Nanobody substitutions against Mini-ribonuclease 3

The target was Mini-ribonuclease 3 from Bacillota: MKSYIIDRDDVRMLSPLVLAFVGDAVYHLFIRTYLVSRHREPVNMLHNRATDYVKAAAQSDTIHSIYQILTEEEMGIVKRGRNAKSGTVPKHADVGEYRYATGFEALLGYLFLTKRHERLLQILKASIAHKVND

The starting nanobody, numbered sequentially along its chain, was: EVQLVESGGGQVETGGSLRLSCQASGSTSSIDYMAWFRQRPGKEREFVATINIKTGRTTYGSSVKGRFTISRDNAKSTVYLQMNSLKPEDTAVYYCYAYSLDGNSWGQGTQVTVSS

Every structure and binding verdict here came from computation, not experiment.

The first mutant combined T59G in CDR2 with L101A in CDR3, and computed binding went down. Binder T59 had rested against target H130, while L101 had touched target R82 and hydrogen bonded to it through the backbone. Trimming both side chains may have removed useful surface, but the mutant could not be placed reliably, and neither substitution could be singled out.

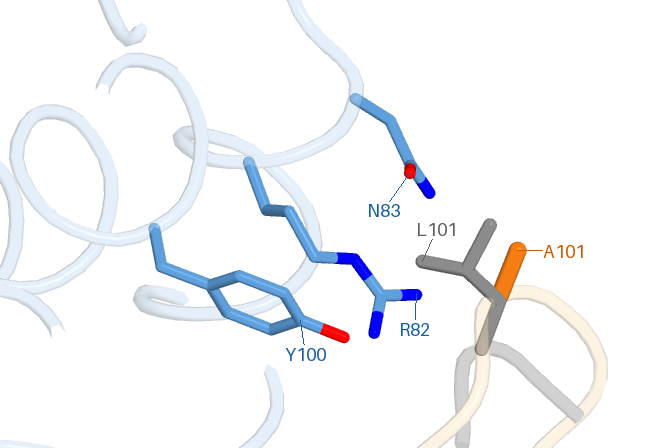
L101A near target R82, N83 and Y100, with the old side chain in gray, the new one in orange and target residues in blue. Throughout, dashed lines are the polar contacts of just the one model drawn; the text goes by what most predictions agree on, which may be fewer bonds.

Y99F, in CDR3, was predicted to boost binding and became the current lead. The phenylalanine lay against target H64 and Y67 just as the tyrosine had. Only the hydroxyl was removed, which suggested that this group cost more than it contributed when held at the tip of the ring.

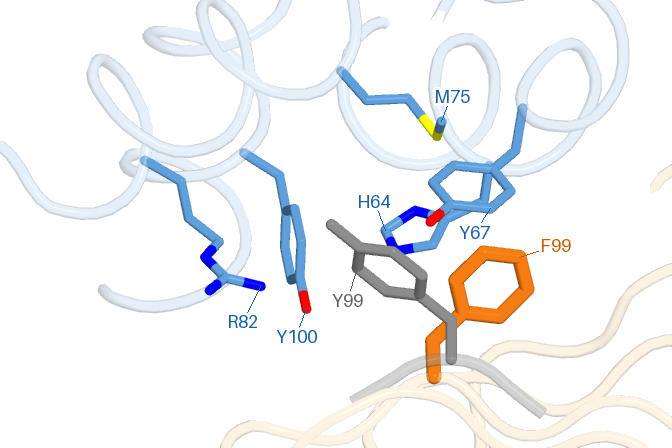
Y99F with target H64, Y67, M75, R82 and Y100.

R57L, in CDR2, was expected to reduce affinity sharply. The binder's arginine had formed salt bridges with two target acids, D61 and E97, and the leucine mutant had no dependable binding geometry. A short hydrocarbon cannot pair with carboxylates, so the lost positive charge was a likely cause.

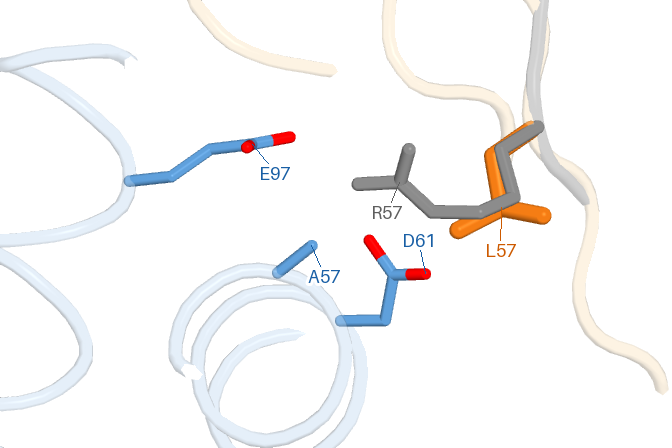
R57L overlaid on the earlier design's pose, with target A57, D61 and E97.

With T59S, computed binding fell a long way. The threonine had only grazed target D61, S65 and H130, and serine held no lasting contact. Elsewhere, binder R57 stopped leaning on target D61 but gained a hydrogen bond to the backbone of target A57, and binder N104 settled against target Y67. These small shifts did not explain so large a penalty for losing one methyl group.

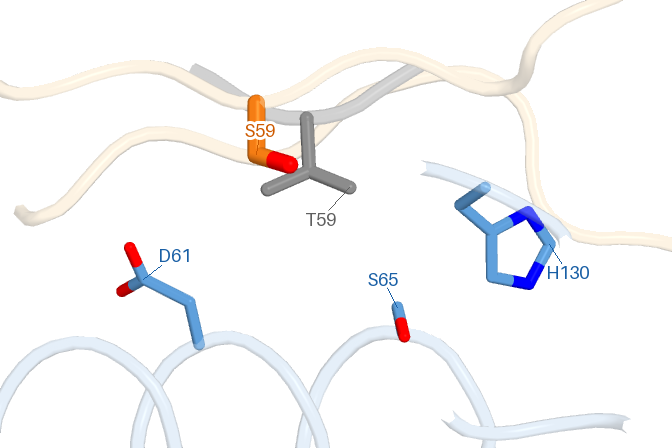
T59S with target D61, S65 and H130.

The CDR1 pair D32G and Y33E was far inferior by the score. Binder D32 had touched and hydrogen bonded to target Y100. Binder Y33 had hydrogen bonded to target S60 and D61 while lying against both and H64. No convincing complex emerged for the mutant. Glycine offers no side chain, and glutamate would bring negative charge close to D61, so either could have hurt.

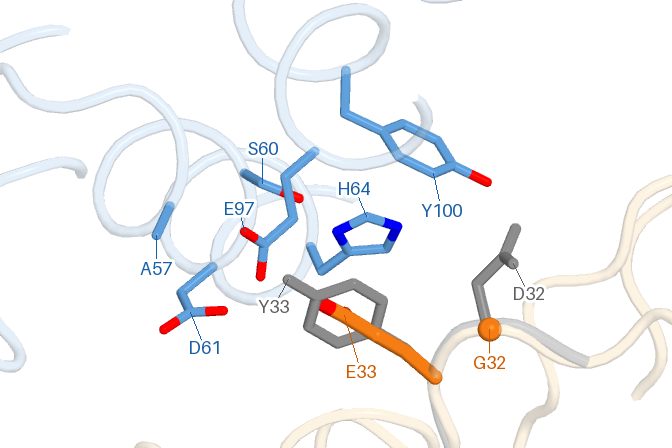
Y33E and D32G overlaid on the earlier design's pose, with target S60, D61, H64, E97 and Y100.

Y33L alone was predicted to diminish binding greatly, again leaving the docking uncertain. Leucine is hydrophobic, but it has neither the flat ring that lay against target H64 nor the hydroxyl that could bond to S60 and D61. This polar patch apparently needed more than a greasy side chain.

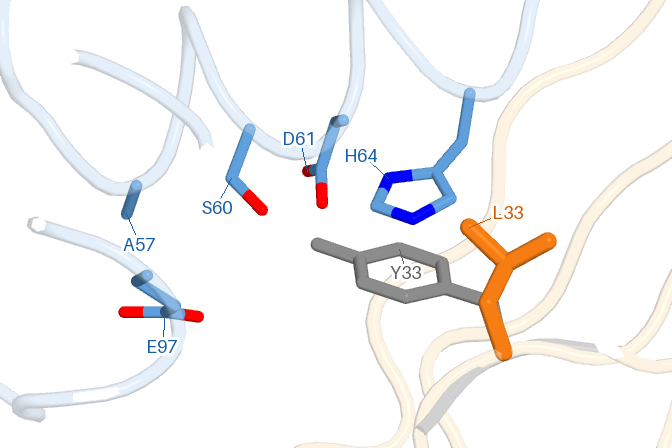
Y33L overlaid on the earlier design's pose, with target A57, S60, D61, H64 and E97.

Next came N52R in CDR2 with F99L in CDR3, and computed binding dropped steeply. Binder N52 had hydrogen bonded to target E97, and F99 had covered target H64 and Y67. The much longer arginine may have been hard to accommodate, or leucine may have fitted poorly. Without a trustworthy model of the complex, the two could not be separated.

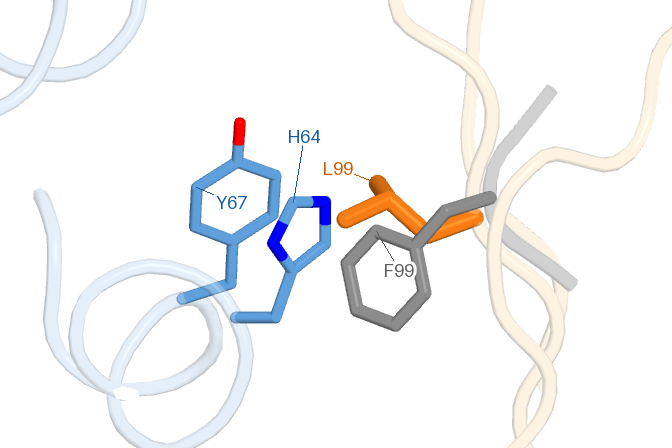
F99L with target H64 and Y67.

D32K with Y33P was expected to reduce affinity severely, and no clear binding mode was found. Lysine reversed the charge of the residue that had bonded to target Y100. Proline removed the tyrosine that met target S60, D61 and H64, and its restricted backbone may also have distorted CDR1.

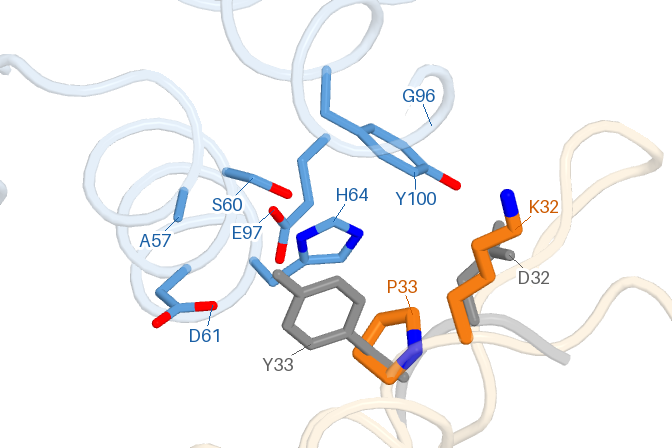
Y33P and D32K overlaid on the earlier design's pose, with target S60, D61, H64, E97 and Y100.

N52Y and R57W together proved much inferior by the score. Both original residues had engaged target E97, the asparagine by a hydrogen bond and the arginine by a salt bridge, with a second bridge to D61. The mutant's placement was unresolved, but two bulky, uncharged rings seemed a poor match for this acidic surface.

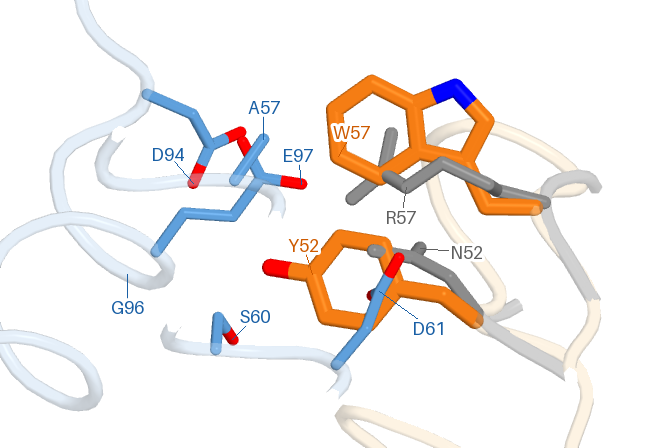
R57W and N52Y overlaid on the earlier design's pose, with target A57, D61, D94 and E97.

Pairing R57D with F99Y sent computed binding far down and gave no reliable complex. The tyrosine merely restored the starting residue beside target H64 and Y67. The aspartate was therefore the stronger suspect, since it put a negative charge where arginine had bridged target D61 and E97.

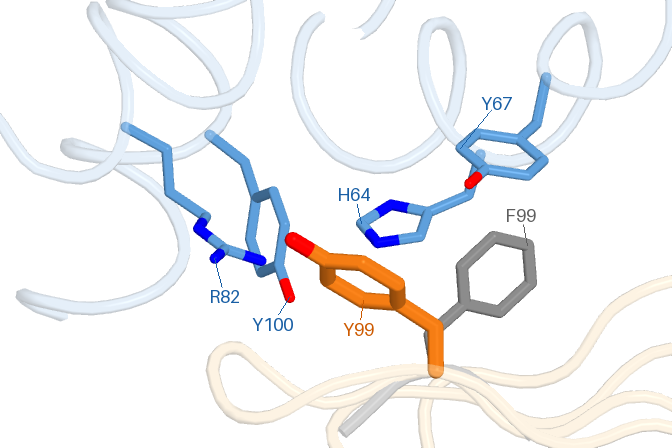
F99Y overlaid on the earlier design's pose, with target H64, Y67, R82 and Y100.

Y33D with T59V was predicted to diminish binding substantially, and the mutant could not be docked with any certainty. Aspartate gave up the tyrosine's ring and would probably be repelled by target D61. Valine kept the shape of T59, which only brushed the target, but dropped its hydroxyl. Given the Y33L result, losing the tyrosine may have been enough.

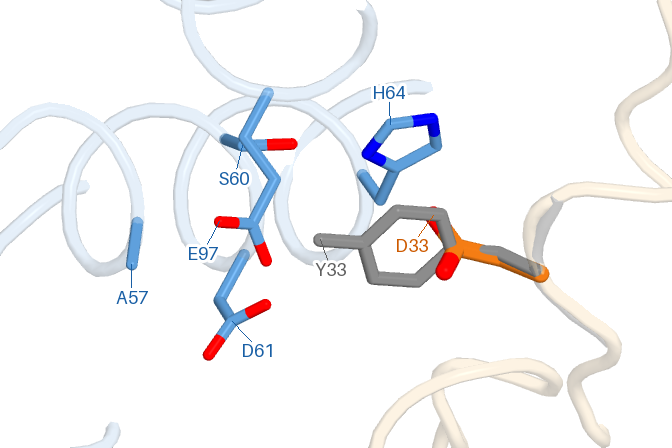
Y33D overlaid on the earlier design's pose, with target A57, S60, D61, H64 and E97.

For D32N with R57I, computed binding went down heavily, with no settled orientation on the target. Asparagine could in principle still hydrogen bond to target Y100, but isoleucine could not replace the salt bridges to D61 and E97. That echoed R57L, although it left the effect of D32N unknown.

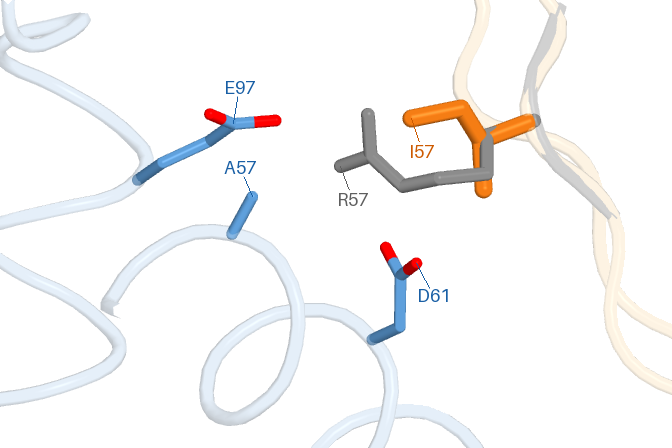
R57I overlaid on the earlier design's pose, with target A57, D61 and E97.

L101P, in CDR3, was expected to enhance affinity and joined Y99F in the current lead. The leucine's contacts from the starting design had not persisted after Y99F, whereas proline made a backbone hydrogen bond to target R82. Proline has no backbone NH to donate, so it probably helped by stiffening the loop and presenting its carbonyl.

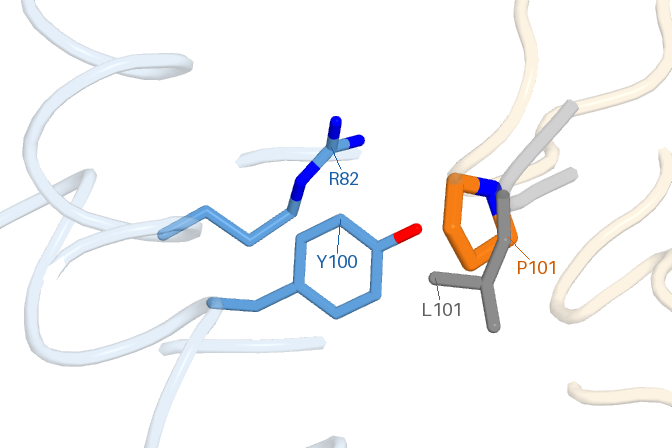
L101P with target R82 and Y100.

T58V, in CDR2, left computed binding essentially unchanged and was not kept. Threonine and valine are similar in shape, and both just skimmed target V132. Binder K54 gained a salt bridge to target D94 and P101 came to rest on target R82, but neither brought a net benefit.

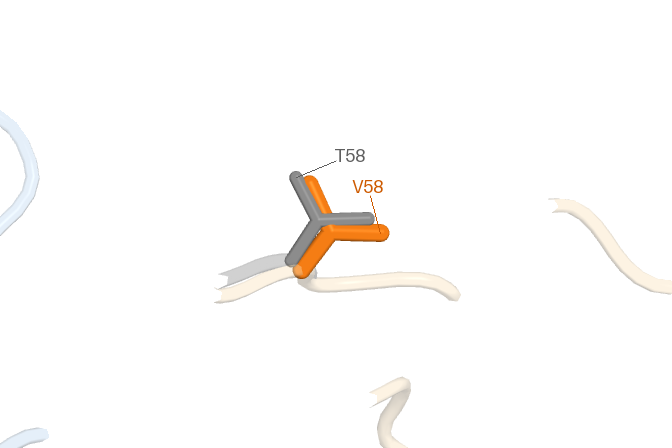
T58V, with no target residue near enough to be drawn.

T55S in CDR2 with Y97F in CDR3 was superior by the score, and both entered the current lead. Binder Y97 had no consistent contact in the previous lead, while F97 sat against target Y67, a natural partner for a nonpolar ring. The serine lost the threonine's faint touch on target E97. Binder K54 also picked up its salt bridge to target D94, and R57 eased away from target D61. The new ring contact was a plausible source of the gain, though neither substitution was tested alone.

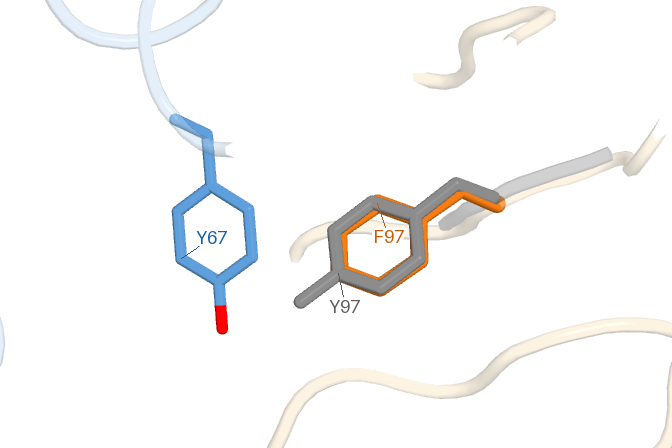
Y97F with target Y67.

When F99Y was tried on its own, computed binding went down. The tyrosine kept the contacts with target H64 and Y67 and even added a hydrogen bond to the H64 backbone. As the Y99F result had suggested, burying this hydroxyl may have cost more in lost water interactions than it repaid.

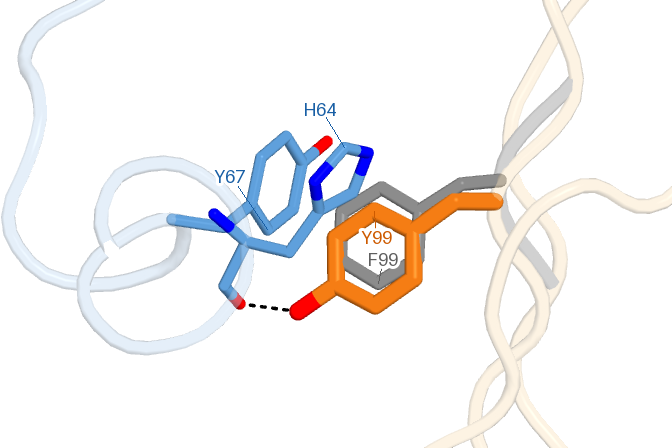
F99Y with target H64 and Y67.

F99S with D102N, both in CDR3, was predicted to boost binding, and the pair was carried into the current lead. Serine traded the ring's contacts with target H64 and Y67 for hydrogen bonds to target H64 and Y100. Binder D102 had made no stable contact, while N102 reached target K79 through a backbone hydrogen bond. Binder Y33, R45 and R57 gained contact with target S60, Q68 and D61 respectively, and N104 lost its hydrogen bond to target Y67. A hydroxyl close to the backbone reaches different partners from tyrosine's, and the smaller residue may have let the loop settle closer, but the credit belonged to the pair.

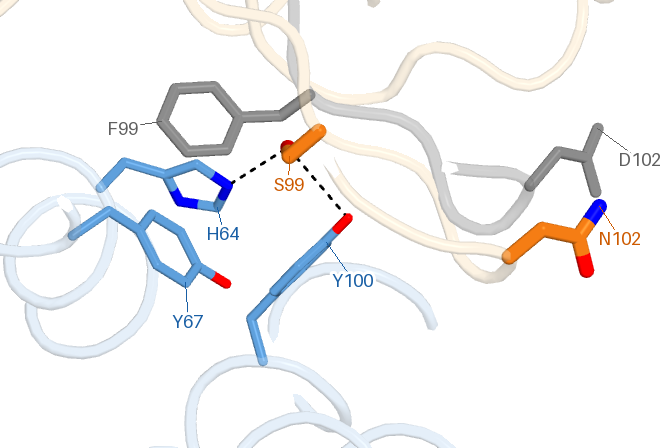
F99S and D102N with target H64, Y67 and Y100.

N52R with F97I was expected to reduce affinity and was set aside. The arginine replaced a hydrogen bond to target E97 with salt bridges to both D94 and E97, but isoleucine lost the ring's contact with target Y67. Binder F37 and N104 gained contact with target S65 and Y67. Meanwhile, binder S99 lost its hydrogen bond to target H64, R57 no longer leaned on D61, and W106 came away from Q68. The losses apparently outweighed the new charge pairs, though either substitution could have been responsible.

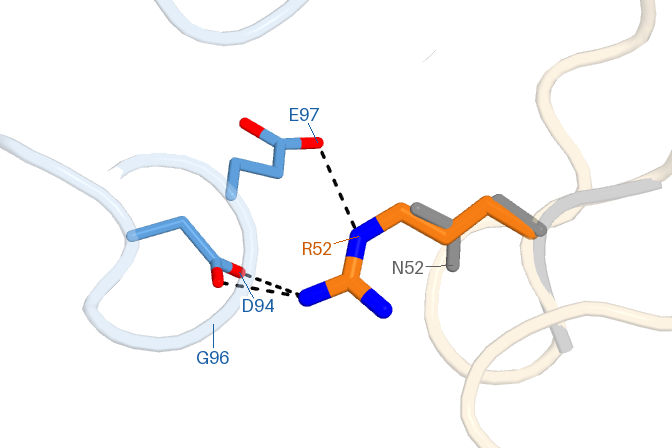
N52R with target D94, G96 and E97.

The best design overall carried T55S, Y97F, Y99S, L101P and D102N. It was far superior to the start by the score, and its interface was modelled with confidence.

Its sequence was: EVQLVESGGGQVETGGSLRLSCQASGSTSSIDYMAWFRQRPGKEREFVATINIKSGRTTYGSSVKGRFTISRDNAKSTVYLQMNSLKPEDTAVYYCFASSPNGNSWGQGTQVTVSS

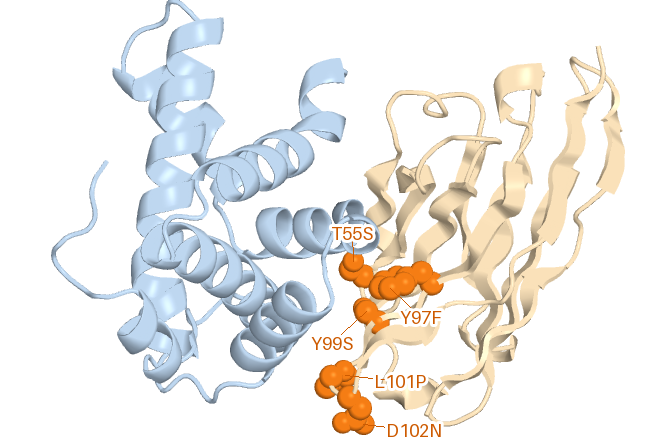
The whole final complex, with the target in pale blue, the binder in pale orange and the side chains that differ from the start as orange spheres.

The predictions favored a binder that met the target's acidic patch with positive charges and hydrogen bond donors: R57 for target D61 and E97, K54 for D94, and N52 for E97. They also favored tyrosine at binder position 33, against target S60, D61 and H64. Every mutant that replaced Y33 or R57 scored far worse. Binder D32, bonded to target Y100, and T59, beside target H130, were best left in place, although D32 was never changed alone. Framework residues completed the interface, with F37, R45 and W106 on target Q68, F47 on S65, S62 on N133 and K65 on D134.

In CDR3, the predictions favored a nonpolar ring at 97 against target Y67, serine at 99 together with asparagine at 102, and proline at 101, in a loop whose backbone bonded to target K79, R82 and N83. They disfavored acidic or purely aliphatic residues at 33 and 57, serine at 59, tyrosine at 99 and, in the combinations tried, larger side chains at 52.